User: A histidine on a loop stands out in this site on a Vibrio DUF3024 domain-containing protein, touched by both chains of an antibody Fv.

Target: MISELEWRRITKRAEELCHYRNESVPVAQGKACFDFGETHVVFSKAVFSVDSMHCSHMYDVAKLIFYKDKREWRLFVRRLSTNNEQPEWKPHTSTPRSQDPIQLIELIEKDKEECIWV

Starting Fv: VH: QVQLQQSGPRLVRPSQTLSLTCAISGDSISRGVDAWSWIRQSPSRGLEWLGRTIVFGWGLDDYAVSVKSRITVNPDTSRNQFTLQLNSVTPEDTALYYCARLRFRRNGQNLGFGYWGQGTLVTVSS VL: QSALTQPASVSGSPGQSITISCTGTSSDVRNLNYASWYQQHPDKAPKVLLYEVSKRPSGVSSRFSGSKSGNTASLTISGLQAEDQADYHCSSVASSGELVFGGGTKLTVL

Structure prediction before any mutation:
Amino acid sequence: MISELEWRRITKRAEELCHYRNESVPVAQGKACFDFGETHVVFSKAVFSVDSMHCSHMYDVAKLIFYKDKREWRLFVRRLSTNNEQPEWKPHTSTPRSQDPIQLIELIEKDKEECIWV
Amino acid sequence: QVQLQQSGPRLVRPSQTLSLTCAISGDSISRGVDAWSWIRQSPSRGLEWLGRTIVFGWGLDDYAVSVKSRITVNPDTSRNQFTLQLNSVTPEDTALYYCARLRFRRNGQNLGFGYWGQGTLVTVSS
Amino acid sequence: QSALTQPASVSGSPGQSITISCTGTSSDVRNLNYASWYQQHPDKAPKVLLYEVSKRPSGVSSRFSGSKSGNTASLTISGLQAEDQADYHCSSVASSGELVFGGGTKLTVL
Repeated sequence: MISELEWRRITKRAEELCHYRNESVPVAQGKACFDFGETHVVFSKAVFSVDSMHCSHMYDVAKLIFYKDKREWRLFVRRLSTNNEQPEWKPHTSTPRSQDPIQLIELIEKDKEECIWV
Repeated sequence: QVQLQQSGPRLVRPSQTLSLTCAISGDSISRGVDAWSWIRQSPSRGLEWLGRTIVFGWGLDDYAVSVKSRITVNPDTSRNQFTLQLNSVTPEDTALYYCARLRFRRNGQNLGFGYWGQGTLVTVSS
Repeated sequence: QSALTQPASVSGSPGQSITISCTGTSSDVRNLNYASWYQQHPDKAPKVLLYEVSKRPSGVSSRFSGSKSGNTASLTISGLQAEDQADYHCSSVASSGELVFGGGTKLTVL
């Protein structure tokens, strides 16, 4: 099980990612947000309508899943469709897993390959 | 189970700042796209939405025109709470103050204010 | 004056049906697709009954139903019971993005 202290570290880092990214990204292009459960964290883009009282849609861009039996986190990326194919979850090509979820969140934030937040 | 617990002073002098706190238990203020809001109620004006914060939504905080020049709603994610600050209060700001959560579904549907704090009656008087 | 107008009071007898109206009076609030309804008993916080005109959250009785026609949203309570005696508030979203509430309706069950 992931401890309460470790969850606070993870959620704090996820909050920092979202705040930093959202500082420079227009509302119309989607604001970063995240959600989590017992063994996962999901990062999404939330697109708000012009009146800003309605989130017109959300779509997930990355997720971290904790595998208890391996005691490791795995990073999945979901690219938006560019040719009418449905987007699907794929392991991150260069770093599909880590013992340190903070490292994976930093990878999501930096997005060196420009494949997560597109 | 989600609960919103309010705290803050019940008597404020005119021209001072009214400050209230809403602490959340059973959920995280940082998750999703929830709008964390303040609503007040008085006999003369009924329910009046004052404003909201959306924690990750930089630039998406919004306030009612009637109080926009005097109000701030701030999240405190480390304490899982958010606050109301209303500056330069007058006796017309006397009301029962509620915090409340507006949740959006992933498809953008507005579910209304499903969770409310217990209310804090604030009197503005000399 | 609120941009949403409700009758100040309405009454009915147990077993009857009653309807409470909520009318958008400004151009900013005439589209009531996001109308919501709240029940408030004395000394209690409001409780959501309906959202998006007619949708009921889990745990809300099917005796509460909603509709709209033009710039008026309506809450209908069928089979009135004594515990339905409360204040009822409508709300919607103005074109500015502000949430607005009606003035409230006191329901008396006779």

How should I read the comparisons?

Expert: Structures and binding changes alike are computed predictions, not observations. Each variant is compared with the incumbent, the best design so far. Numbering is sequential along each chain.

User: What does heavy-chain R31Q with light-chain Y34W do?

Expert: It is expected to be a weaker binder. In CDR-H1, Arg31 forms a salt bridge with target Asp35 and hydrogen-bonds to the target's Phe36 backbone; light-chain Tyr34 rests against target His54. Losing the charge may hurt, but the variant cannot be placed reliably.

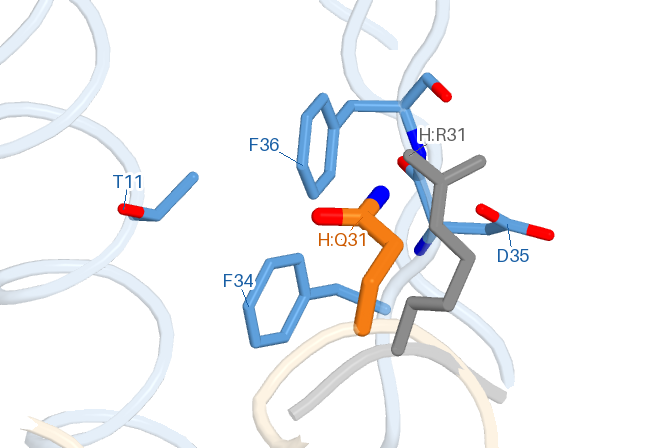
Heavy-chain R31Q overlaid on the incumbent's pose near target Asp35 and Phe36, with the old side chain gray, the new orange and target residues blue. Here and below, any dashes link polar atoms that lie close in one sampled model; the text follows the consensus of the predictions, so the two can differ.

User: And heavy-chain V33K/V55H with light-chain S95K?

Expert: The calculation disfavors it. Heavy-chain Val33 sits against target Cys33 and Met58, while the other two positions make little contact. Lysine plausibly suits that nonpolar patch poorly, though the new geometry is uncertain.

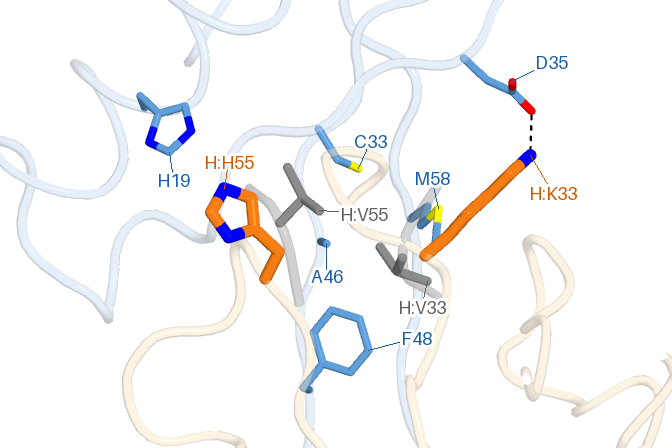
Heavy-chain V33K/V55H with target His19, Cys33 and Met58.

User: Heavy-chain S28Y/R31S?

Expert: Weaker binding is predicted. Both original residues lean on target Phe36, and serine cannot reproduce arginine's salt bridge. Whether tyrosine finds any contact is unresolved.

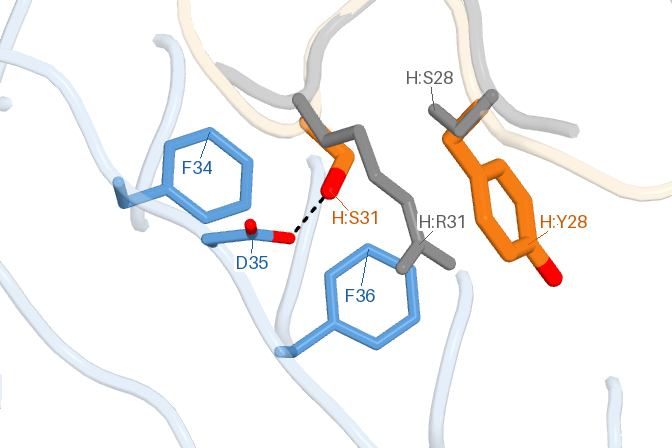
Heavy-chain S28Y/R31S with target Asp35 and Phe36.

User: What about heavy-chain R52W with light-chain V93N?

Expert: It is disfavored. Heavy-chain Arg52 touches target Met53, and light-chain Val93 touches target His54. A bulky ring and a polar amide may fit this loop badly, but no dependable structure shows how.

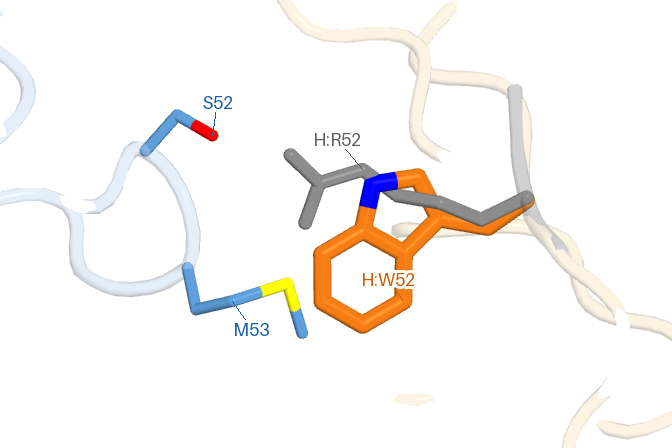
Heavy-chain R52W overlaid on the incumbent's pose near target Ser52 and Met53.

User: Heavy-chain L102D with light-chain G97F?

Expert: This is expected to bind more weakly. Heavy-chain Leu102 has no lasting target contact, and light-chain Gly97 only grazes target Asp51 and Met53. With the variant's placement uncertain, contacts don't explain the result.

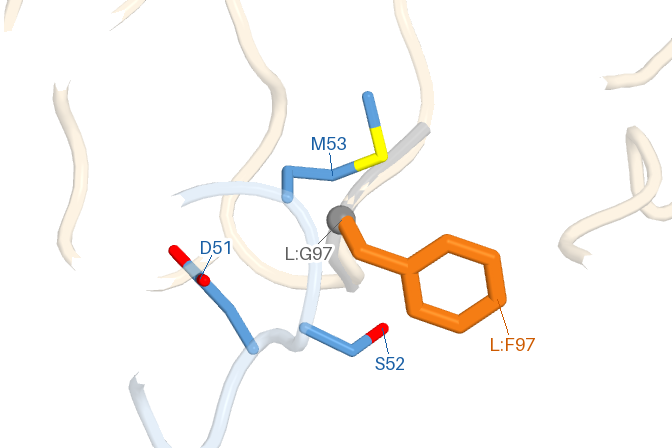
Light-chain G97F overlaid on the incumbent's pose near target Asp51 and Met53.

User: Heavy-chain S30G with light-chain G97S?

Expert: The calculation disfavors the pair. Heavy-chain Ser30 hydrogen-bonds to target Glu15. Glycine lacks the hydroxyl and may loosen CDR-H1, although the new contacts are unknown.

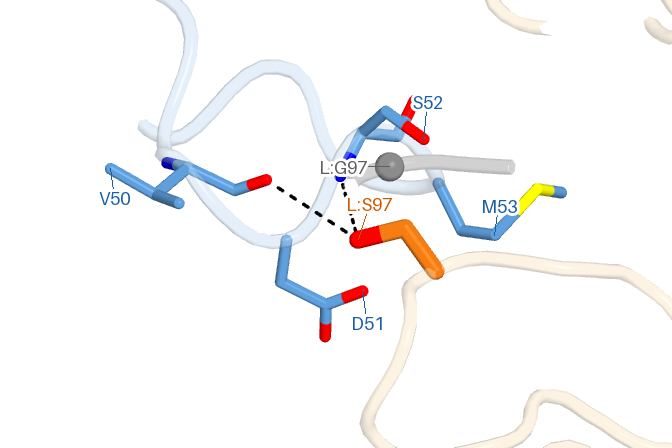
Light-chain G97S with target Asp51 and Met53.

User: How does heavy-chain L60R/N107E fare?

Expert: It is expected to be a weaker binder, so the starting design remains the incumbent. Heavy-chain Leu60 covers target Val27 and Phe48, while Asn107 in CDR-H3 brushes target Ser56. No clear arrangement emerges, but putting a charge on that hydrophobic surface could be costly.

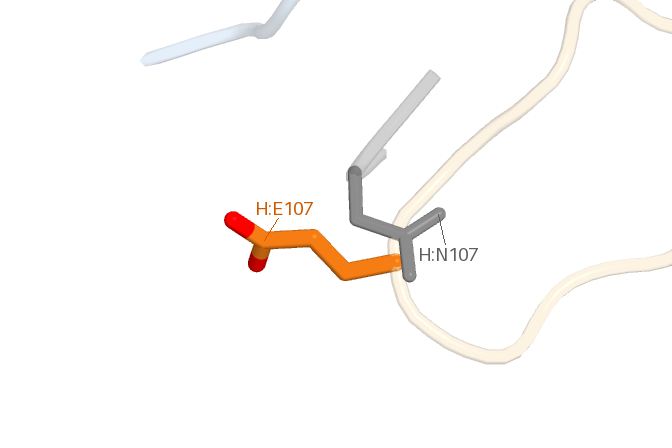
Heavy-chain N107E overlaid on the incumbent's pose, with no target residue close enough to draw.

User: Heavy-chain I54L/N110L?

Expert: This is expected to be a stronger binder and becomes the incumbent. In CDR-H2, Leu54 keeps isoleucine's contact with target Phe48. In CDR-H3, Leu110 just reaches target His54, where asparagine had no steady contact. Heavy-chain Asp62 also gains contact with target Met53. Better nonpolar fit is plausible, but neither mutation can be credited alone.

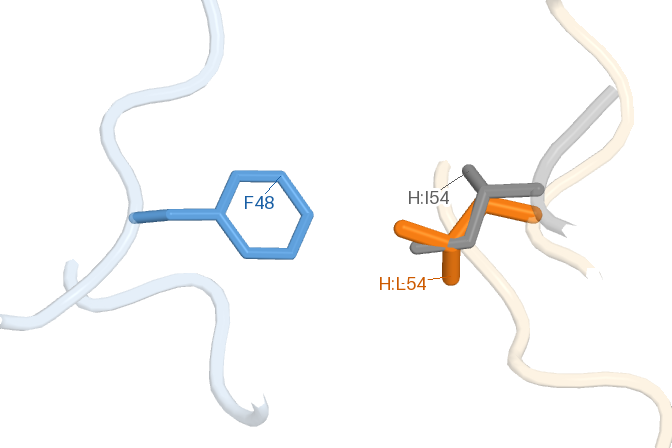
Heavy-chain I54L with target Phe48.

User: Heavy-chain W58Y/R106F/G108R?

Expert: It is strongly disfavored. Heavy-chain Trp58 lies against target Asn22, Lys31 and Phe48. Heavy-chain Arg106 pairs with target Asp60 and shares a backbone hydrogen bond with target Met58. Phenylalanine cannot keep that salt bridge, and arginine may crowd the spot where heavy-chain Gly108 skims target Cys55 through His57. Without a reliable structure, both explanations are tentative.

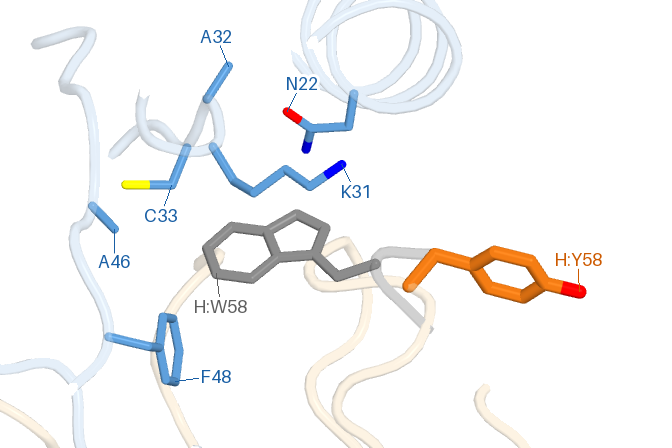
Heavy-chain W58Y overlaid on the incumbent's pose near target Asn22, Lys31 and Phe48.

User: And heavy-chain G57P/W58P/N107D?

Expert: Much weaker binding is expected. The replaced glycine and asparagine touch the target only lightly, but the tryptophan offers a broad packing surface. Consecutive prolines remove that ring and may distort CDR-H2; where the loop ends up is unclear.

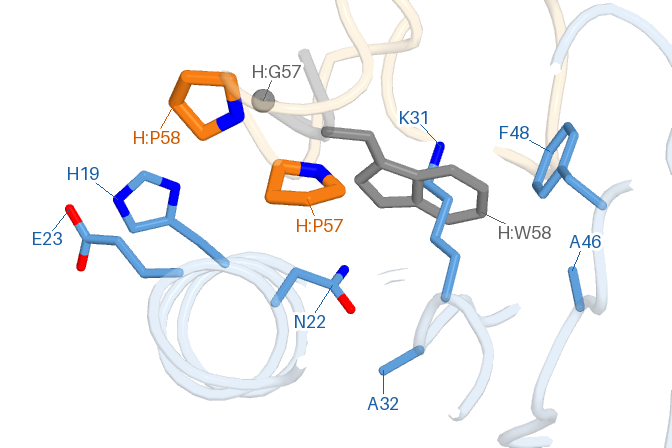
Heavy-chain G57P/W58P with target His19, Asn22 and Lys31.

User: Heavy-chain R52I with light-chain L99W?

Expert: The calculation heavily disfavors it. Heavy-chain Arg52 now hydrogen-bonds to the target's Met53 backbone, which isoleucine's side chain cannot do. Light-chain Leu99 has no steady target contact, though tryptophan could disturb its neighbors. The variant's own contacts are undetermined.

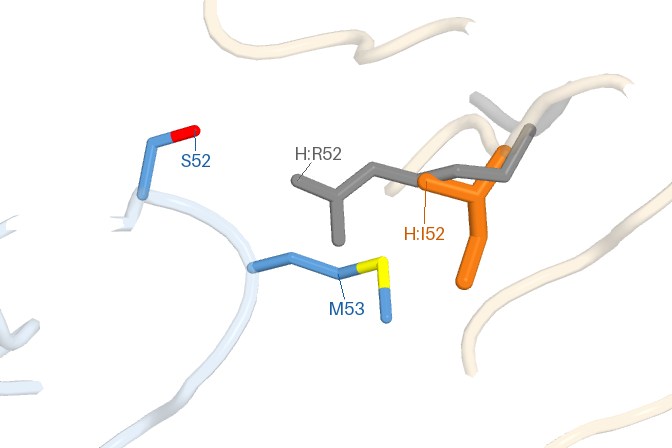
Heavy-chain R52I with target Ser52 and Met53.

User: Heavy-chain S30H/R31N?

Expert: It is expected to be a far weaker binder. The original pair bonds to target Glu15, Asp35 and Phe36. Histidine may be too large for serine's place, and asparagine lacks arginine's reach and charge, though no trustworthy structure confirms either cause.

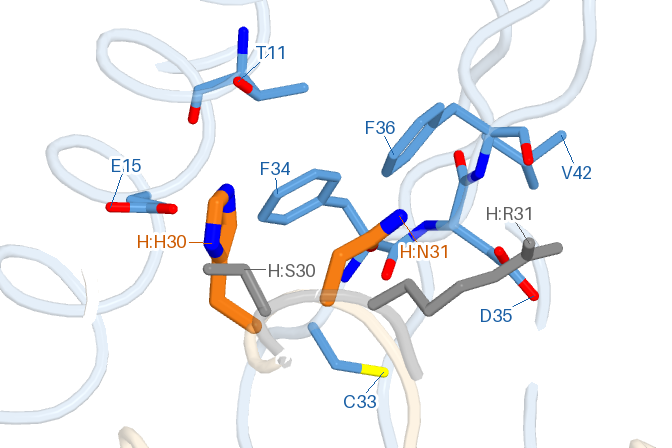
Heavy-chain S30H/R31N overlaid on the incumbent's pose near target Glu15, Asp35 and Phe36.

User: Heavy-chain W58F with light-chain Y34F?

Expert: The calculation favors it, and both mutations join the incumbent. Heavy-chain Phe58 trades tryptophan's contacts for packing against target Glu23 and a backbone hydrogen bond to target Lys31. Heavy-chain Leu60 also reaches that lysine, while heavy-chain Thr77 loses a hydrogen bond to target Glu15. Light-chain position 34 has no steady contact just before or after. The smaller heavy-chain ring may let CDR-H2 settle, but its effect is not isolated.

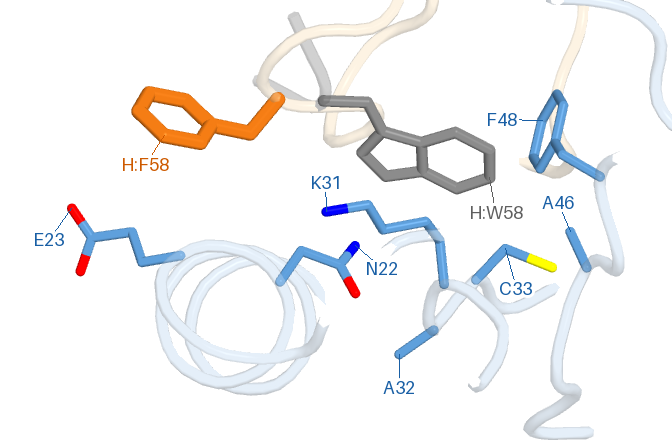
Heavy-chain W58F with target Asn22, Glu23 and Lys31.

User: Heavy-chain A35E/F104V/R105Q?

Expert: This is expected to be a much stronger binder, and all three are kept. In CDR-H1, Glu35 hydrogen-bonds to target His54, where alanine had no steady contact. In CDR-H3, Val104 gives up phenylalanine's packing on target His54 and Cys55, only grazing the target's Cys55 and Met58. Heavy-chain Gln105, like the arginine, brushes that methionine, and heavy-chain Gly57 gains a backbone hydrogen bond to target Lys31. Removing the ring may give the carboxylate room to meet the histidine, though the contributions cannot be separated.

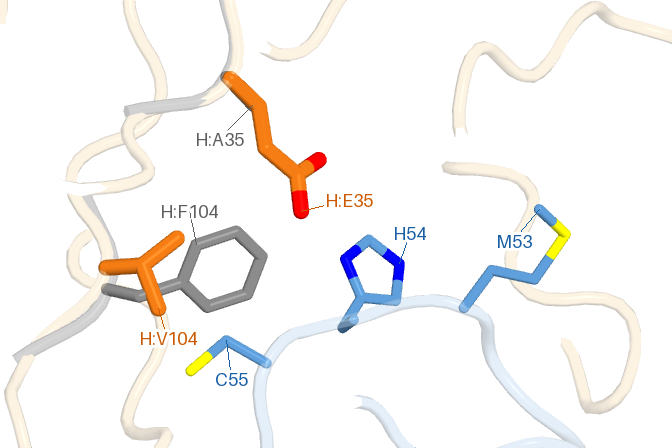
Heavy-chain A35E/F104V with target Met53, His54 and Cys55.

User: Which design comes out best?

Expert: The one carrying heavy-chain A35E/I54L/W58F/F104V/R105Q/N110L and light-chain Y34F. It is strongly favored over the start, with a confidently predicted interface.

Final Fv: VH: QVQLQQSGPRLVRPSQTLSLTCAISGDSISRGVDEWSWIRQSPSRGLEWLGRTLVFGFGLDDYAVSVKSRITVNPDTSRNQFTLQLNSVTPEDTALYYCARLRVQRNGQLLGFGYWGQGTLVTVSS VL: QSALTQPASVSGSPGQSITISCTGTSSDVRNLNFASWYQQHPDKAPKVLLYEVSKRPSGVSSRFSGSKSGNTASLTISGLQAEDQADYHCSSVASSGELVFGGGTKLTVL

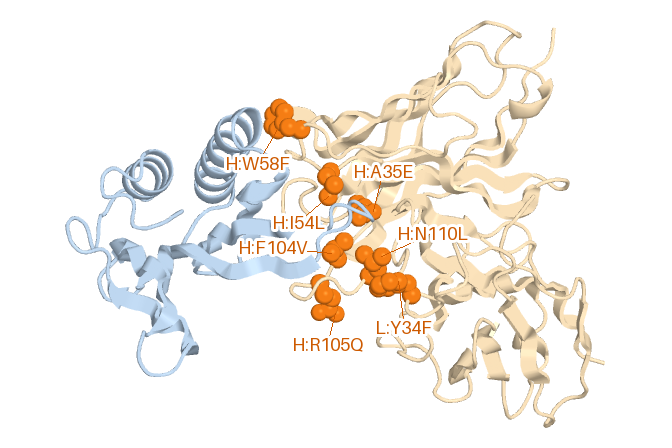
The final complex, with the target pale blue, the binder pale orange and side chains that differ from the start as orange spheres.

User: So what does this target want from a binder?

Expert: The predictions favor an interface carried mostly by the heavy chain. The target's acidic Glu15, Asp35 and Asp60 take a small hydrogen-bond donor and positive charges: heavy-chain Ser30, Arg31 and Arg106, respectively. Target Phe48 takes aliphatic side chains, heavy-chain Val33, Leu54 and Leu60, while the helix around target His19 takes the rings of heavy-chain Phe56 and Phe58.

On the target's loop, the Met53 backbone bonds to heavy-chain Arg52. Target His54 meets heavy-chain Glu35 and Leu110 and the light-chain Gly97 backbone, with valine sufficing at heavy-chain position 104.

Because mutations come in groups, the cautions are inferences: avoid replacing heavy-chain Arg31, Arg52 or Arg106, putting charges on the nonpolar patches, or placing prolines in CDR-H2.